# Nanobody variants against a bacterial DUF4258 protein

An arginine next to the C-terminal residue marks this site on the target, a bacterial DUF4258 domain-containing protein. The site also takes in an acidic strand and loop, several hydrophobic side chains and a basic helix.

Target sequence: MTINDIQSKIKSKQYSFSDHAVKRMIKRAIYRHEVEDAINQGEIIEEYPDDKYSPSCLIYGKTSKGRDLHVQVSVPPTTVIITAYEPDPKEWLNCKIRR

Starting nanobody (VHH): EVQLVESGGGLVQPGGSLRLSCAASGFTDSHYNMYWVRQAPGKGLEWVATIMGIDGLAYYVDSVKGRFTISRDNAKKSLYLQMNSLRAEDTAVYYCARRRPPYGYYSTGGGDLPYRGQGTLVTVSS

Predicted structure:
């Protein structure tokens, strides 16, 4: 899967948020437009192709106001936002490399 | 089931070299990031190196930069750590590892610890 495939789904609104993602976004004050911004300007930093429910990946990107986000997204046959959060620098080098 | 088996450890003098190997089985795709971590006597786990699944770029903790090289052979499903210019402080049990999503993916059951093997001991002593 590629970042371009995911970005195409985001731009065409062919995606949804999981219940888990909505709950986490409310708690973390992360808005839909921020998730879209982060994905549209983002890059895949981890892939989880052997997930038995659905393959997924982790995207790092910045919002338009410079907020660093990680977004976990499932990939075909459906595109679902699984979770979103700000990466903790104690756990992540440069928002990309898991310590 | 994912299995990781480390090998190549041993006793070496300061300034020496070792090459660690990690044989991986039980998964079919090379897109995972792979890690080397180590545990020195009486200390917690320390991240040593990562090779990215996407682009193959490598990253290192500062204390090993320029001395250690992580690499992978996807056809052989193997991960390597070339360790040069070894120092006493590099003495540790070394593990290869693979990680799961940092927050649980609800539908997968979540909460799994990093996959890692039993480790291989590296002792650097004069």
């Amino acid at each position: 899967m590629t970042i371009n495939d995911i970005q195409s789904k985001i731009k065409s609104k062919q995606y949804s948020f999981s219940d888990h993602a909505v709950k986490r976004m409310i708690k973390r004050a992360i808005y839909r437009h921020e998730v879209e911004d982060a994905i549209n300007q983002g890059e895949i930093i981890e892939e989880y192709p052997d997930d038995k429910y659905s393959p997924s990946c982790l995207i790092y990107g910045k919002t338009s106001k410079g907020r660093d986000l990680h977004v976990q997204v499932s990939v075909p046959p459906t595109t679902v936002i699984i979770t979103a959060y700000e990466p903790d620098p104690k756990e992540w080098l440069n928002c990309k490399i898991r310590r | 089931e994912v299995q990781l088996v480390e090998s190549g450890g041993g006793l070496v003098q300061p300034g020496g070299s070792l090459r660690l190997s990690c044989a991986a089985s039980g998964f079919t795709d090379s897109h995972y990031n792979m890690y080397w971590v180590r545990q020195a006597p009486g200390k917690g786990l320390e991240w040593v190196a990562t090779i990215m699944g996407i682009d193959g770029l490598a990253y290192y903790v500062d204390s090993v930069k320029g001395r250690f090289t992580i690499s992978r052979d996807n056809a052989k499903k193997s991960l390597y750590l070339q360790m040069n210019s070894l120092r006493a402080e590099d003495t540790a049990v070394y593990y290869c590892a693979r990680r799961r999503p940092p927050y649980g993916y609800y539908s997968t059951g979540g909460g799994d610890l990093p996959y890692r093997g039993q480790g291989t001991l590296v002792t650097v002593s004069s």

All structures and binding outcomes here are computed, not measured. Numbering runs sequentially along each chain, without an antibody scheme, and residues are the binder's unless marked as the target's.

Initially, CDR1 lies along target I45 to D50, CDR2 covers target I44, I45 and I97, and CDR3 reaches target Y48, L58, Y85 and that arginine, target R98. Each candidate is built on the baseline, the best design so far.

## 1. M52R + G104Y

Modelled with the target, M52R + G104Y seems a much stronger binder than the start. In CDR3, G104 only grazes target H20, whereas Y104 rests against target D51 and hydrogen-bonds to it. In CDR2, R52 keeps methionine's contact with target I97 but leaves target I45. A hydroxyl plausibly suits the acidic loop, though neither substitution is isolated. Both enter the baseline.

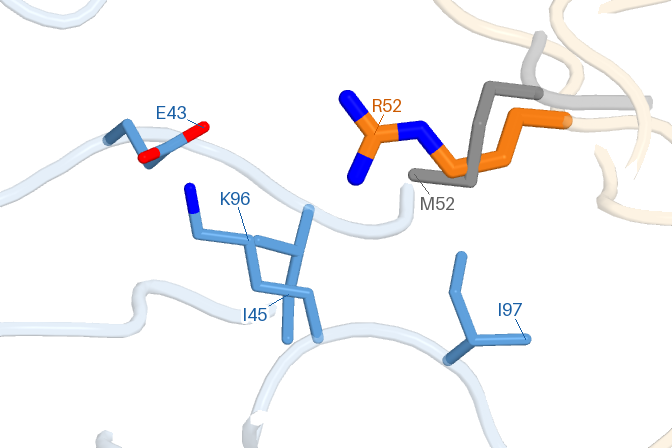
M52R, with the old side chain gray, the new one orange, and target E43, I45, K96 and I97 blue. Only one of the repeated predictions is pictured each time, with dashes for its possible hydrogen bonds; only those that persist from model to model count as bonds in the text.

## 2. Y104F + Y106N

Carrying Y104F + Y106N, the modelled complex appears less stable than the baseline. Lacking a hydroxyl, F104 gives up target D51 and leans on target Y53. Further along CDR3, N106 loses the tyrosine's packing against target Y85. Either loss could matter, and the baseline stands.

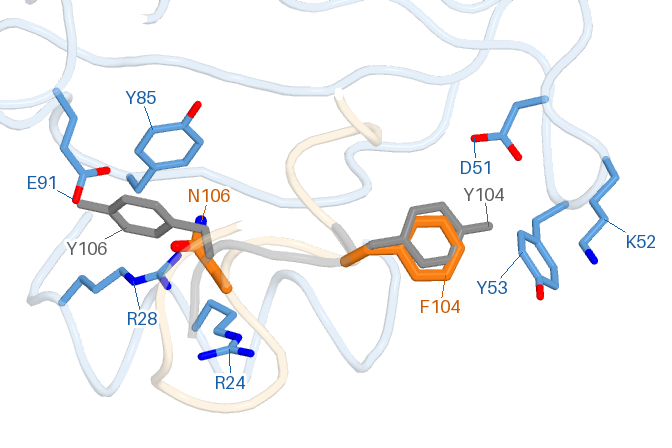
Y104F + Y106N with target D51, Y53 and Y85.

## 3. Y32V + Y35K + S107T

Y32V + Y35K + S107T is predicted to be a far worse binder. In the baseline's CDR1, Y32 lies across target Y48 to D50, and Y35 hydrogen-bonds to target E46 while touching target R98. S107 in CDR3 merely brushes target R24. The variant cannot be placed reliably, so blaming the lost tyrosines is tentative. It is dropped.

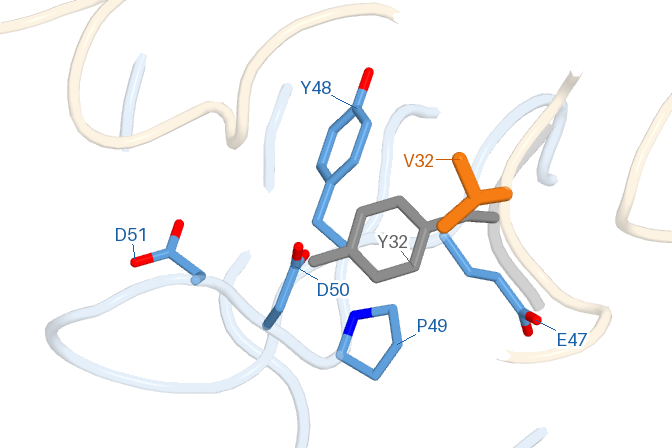
Y32V with target Y48, P49 and D50.

## 4. H31T + Y32S + P102L

With H31T + Y32S + P102L, predicted affinity falls sharply. The candidate removes H31, which hydrogen-bonds to target E47, along with the Y32 ring and the CDR3 proline nestled among target Y48, L58 and Y85. Its binding geometry is uncertain, though replacing Y32 is common to this setback and the previous one. Nothing is kept.

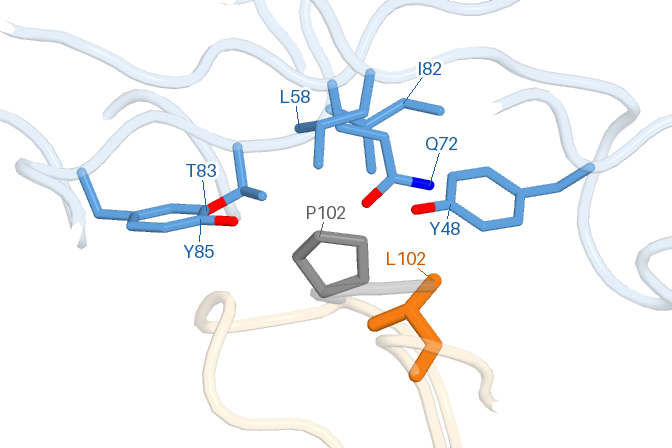
P102L laid onto the earlier pose, with target Y48, L58 and Y85.

## 5. Y59H + Y104L + Y106F

With Y59H + Y104L + Y106F, the binder is expected to hold the target less firmly. H59 in CDR2 still touches target I97, but L104 and F106 lose target D51 and Y85, respectively. A salt bridge from D112 to target R98 also disappears. A loosened CDR3 is the likely cause, and the baseline stays.

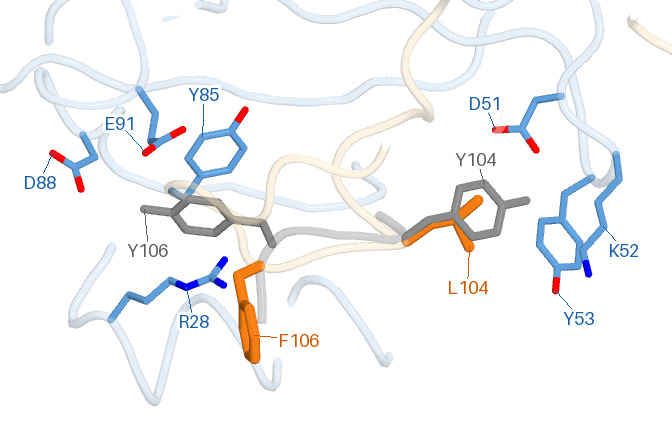
Y104L + Y106F with target D51, Y53 and Y85.

## 6. Y104G + Y106G

Computed affinity following Y104G + Y106G turns out lower. G104 only skims target D51, and G106 lets go of target Y85. Y105 finds target Y53, apparently too little to offset the missing side chains and a probably more flexible loop. Neither glycine is retained.

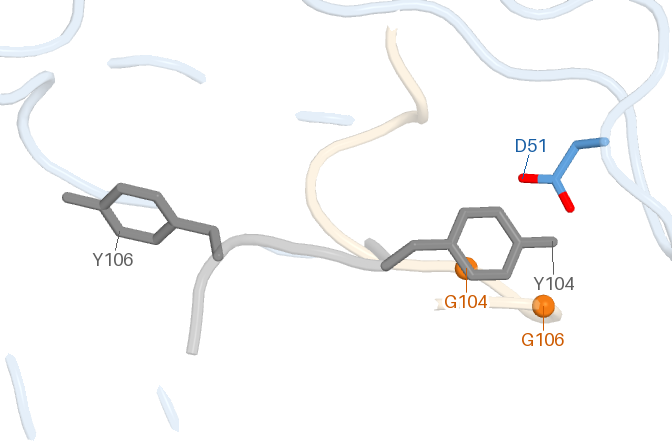
Y104G + Y106G with target D51, the old binder laid onto the new pose.

## 7. R100D + Y106N + T108G

In the modelled complex, R100D + Y106N + T108G seems a stronger binder. N106 trades packing on target Y85 for a backbone hydrogen bond to target R28 in the helix. Position 100 still hardly meets target Y48, while position 108, previously free, now grazes target R28 and Y85. In CDR1, T28 gains hydrogen bonds to target D50 as H31 and Y32 lose theirs to target E47 and D50.

The loops may be resettling, and all three CDR3 substitutions carry forward. Since Y106N is tolerated here, suspicion in candidate 2 shifts toward Y104F.

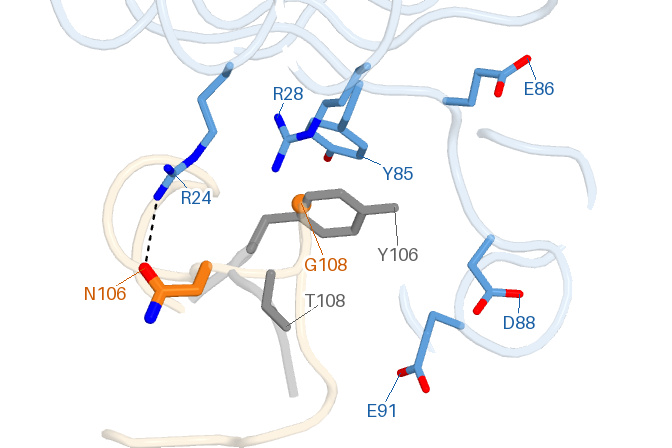
Y106N + T108G with target R24, R28 and Y85.

## 8. Y103N + Y104K + G108E

With Y103N + Y104K + G108E, the complex is predicted to be less stable. N103 exchanges target H20 for closer contact with target Q72, and E108 settles against target Y85. K104 makes no lasting contact, although its charge complements target D51. Losing Y104 may again be responsible, and the candidate is set aside.

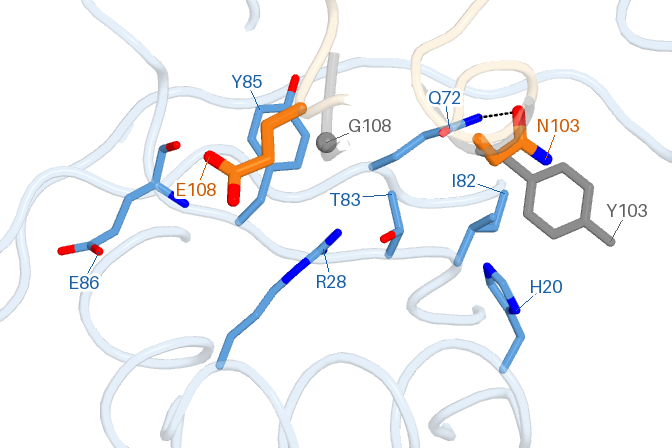
Y103N + G108E with target H20, Q72, I82 and Y85.

## 9. P102K + Y103R

P102K + Y103R is computed to bind about as well as the baseline. K102 leaves target Y48 and L58, keeps target Y85 and forms a salt bridge with target E91. R103 keeps target I82 but swaps target H20 and Q72 for target Y53. Gains may balance losses, and the baseline is unchanged.

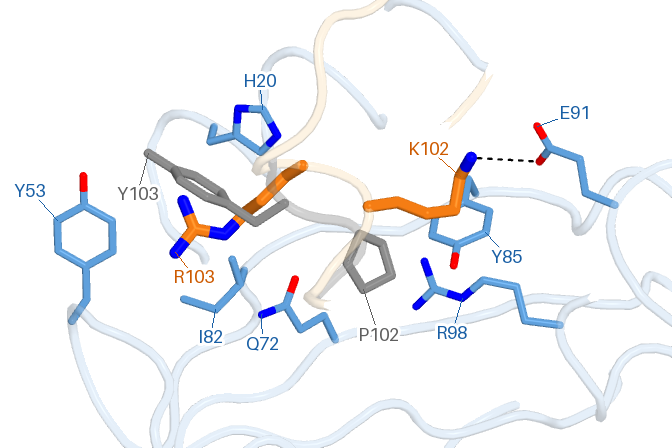
P102K + Y103R with target Y53, I82, Y85 and E91.

## 10. Y59N + Y103M

With Y59N + Y103M, predicted affinity stays about where it is. N59 retains target I97 and adds target L93. M103 lies against target Y53, Q72 and I82 and preserves the backbone bond to target Q72, suggesting that a long side chain can stand in for the ring. Neither is adopted.

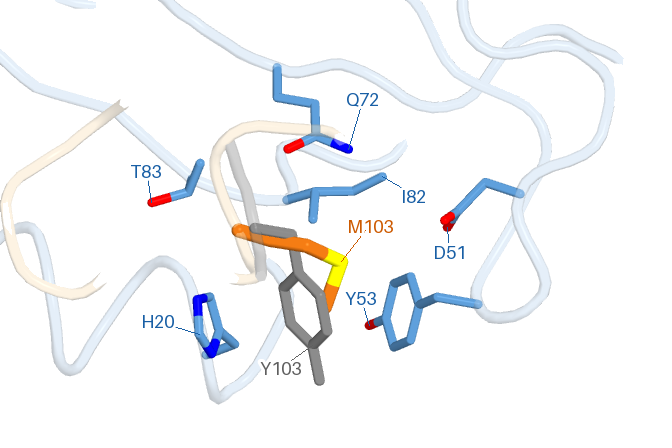
Y103M with target H20, Y53, Q72 and I82.

## 11. H31K + N106P

With H31K + N106P, the modelled binder holds the target more firmly. K31 touches target P49 as histidine does, and P106 maintains the backbone bond to target R28, so the contacts do not explain the gain. Proline may stiffen CDR3, and lysine may suit the acidic surface nearby. Both join the baseline.

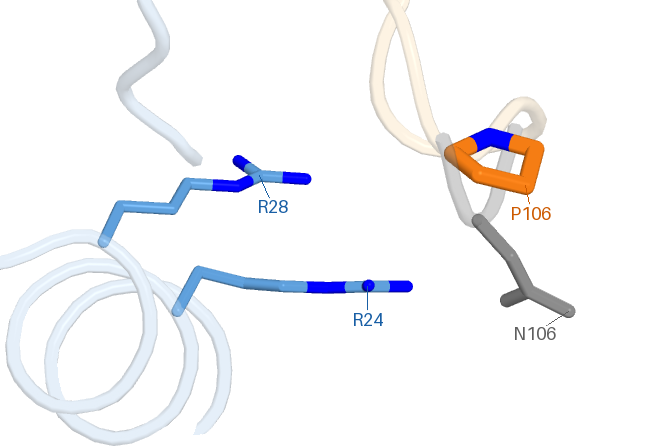
N106P with target R24 and R28.

## 12. R52Y + I54Y + P101F

Predicted affinity following R52Y + I54Y + P101F turns out far lower. In the baseline, R52 meets target I97, its CDR2 neighbor I54 meets target I44 and E47, and P101 in CDR3 meets target Y48 and D51. Bulky rings might crowd these surfaces, but no dependable structure emerges to show it. The baseline holds.

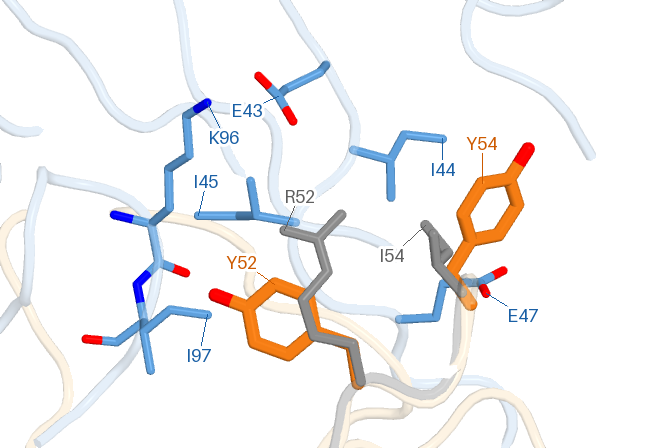
R52Y + I54Y laid onto the earlier pose, with target I44, E47 and I97.

## 13. F27T + G108I

As modelled, F27T + G108I seems a much weaker binder. Position 27 in CDR1 only grazes target D50 either way, while I108 presses on target R28 and Y85, where glycine takes little room. Hydrogen bonds from T28 to target D50 and from N33 to target I45 vanish. Added bulk may shift the binder, or F27 may support CDR1's shape. Both are discarded.

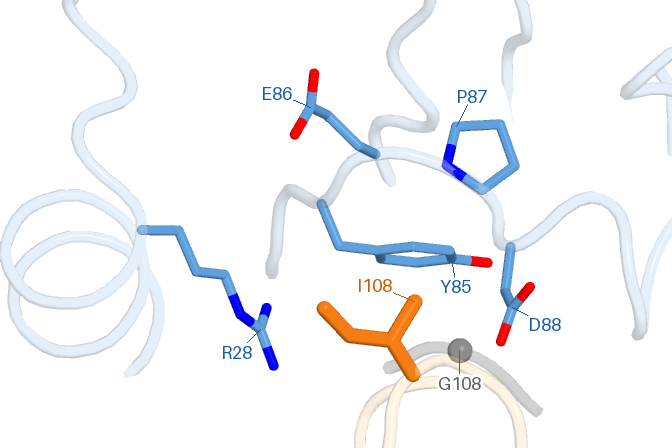
G108I with target R28 and Y85, the old binder laid onto the new pose.

## 14. T28F + D100S + Y103F

Carrying T28F + D100S + Y103F, the computed complex appears far less stable. F103 reproduces the tyrosine's contacts, and S100 keeps the backbone bond to target R98 while removing a negative charge beside target D51. F28, however, loses threonine's hydrogen bonds to target D50, making it the likeliest, though unproven, cause. None carries forward.

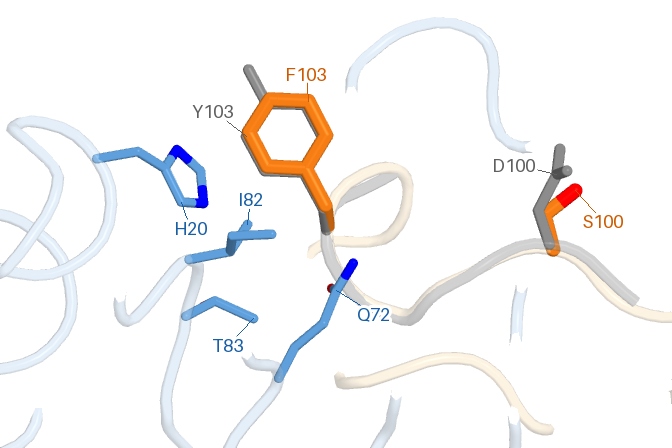
D100S + Y103F with target H20, Q72 and I82.

## 15. T50Y + Y103E

T50Y + Y103E is expected to be a far poorer binder. In CDR2, position 50 moves from target I97 to target R98, and Y35 loses target E46 and R98, perhaps displaced by the new ring. E103 adds a hydrogen bond to target Q72 but leaves target H20 and brings a like charge near target D51. The baseline remains.

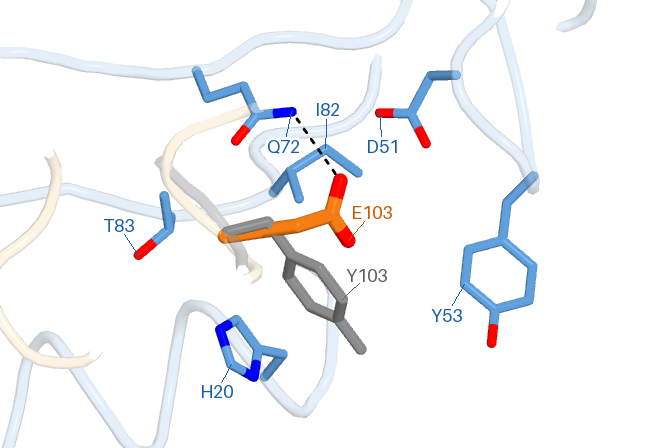
Y103E with target H20, D51, Q72 and I82.

## 16. G110K + L113Y

With G110K + L113Y, predicted affinity rises. In CDR3, G110 offers only a backbone bond to target E91. K110 keeps it, lies along target E91 and R98, and adds hydrogen bonds to target R98 and the backbone of target R99. Y113 just reaches target R99, where leucine has no steady contact. The contacts point to lysine, without isolating it, and both are kept.

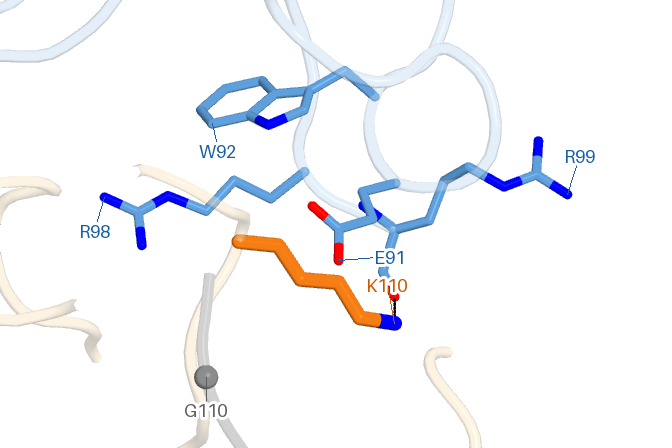
G110K with target E91, R98 and R99, the old binder laid onto the new pose.

## The resulting design

Candidate 16 is the best overall, with a confidently modelled interface and far stronger predicted binding than the start. It carries H31K + M52R + R100D + G104Y + Y106P + T108G + G110K + L113Y.

Final sequence: EVQLVESGGGLVQPGGSLRLSCAASGFTDSKYNMYWVRQAPGKGLEWVATIRGIDGLAYYVDSVKGRFTISRDNAKKSLYLQMNSLRAEDTAVYYCARRDPPYYYPSGGKGDYPYRGQGTLVTVSS

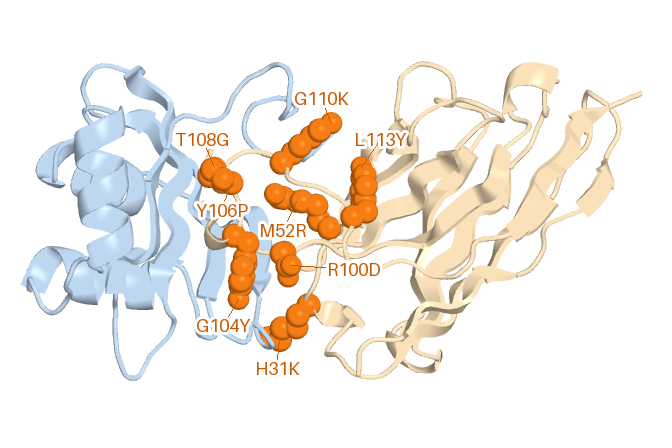
The final complex, with the target pale blue, the binder pale orange and side chains that differ from the start as orange spheres.

## What this target wants

At the target's acidic loop, the predictions favor hydroxyl-bearing side chains: T28 and Y32 at target D50, and Y104 at target D51. For the hydrophobic surfaces, they favor compact T50 and I54 against target I97 and I44, and P101 and P102 around target Y48. Position 103 covers target I82 with tyrosine, although methionine and arginine appear tolerated in the combinations tried.

Toward the helix and target Y85, the favored P106 and G108 bond through their backbones. Near the target's C-terminus, the predictions favor an aromatic Y35 against target R98 and a long, basic K110 spanning target E91 and R98.

They disfavor removing the tyrosines at 32, 35 and 104, placing large side chains at 28, 50, 54, 101 or 108, and putting an acid at 103. Every candidate combines substitutions, so each of these preferences remains an inference.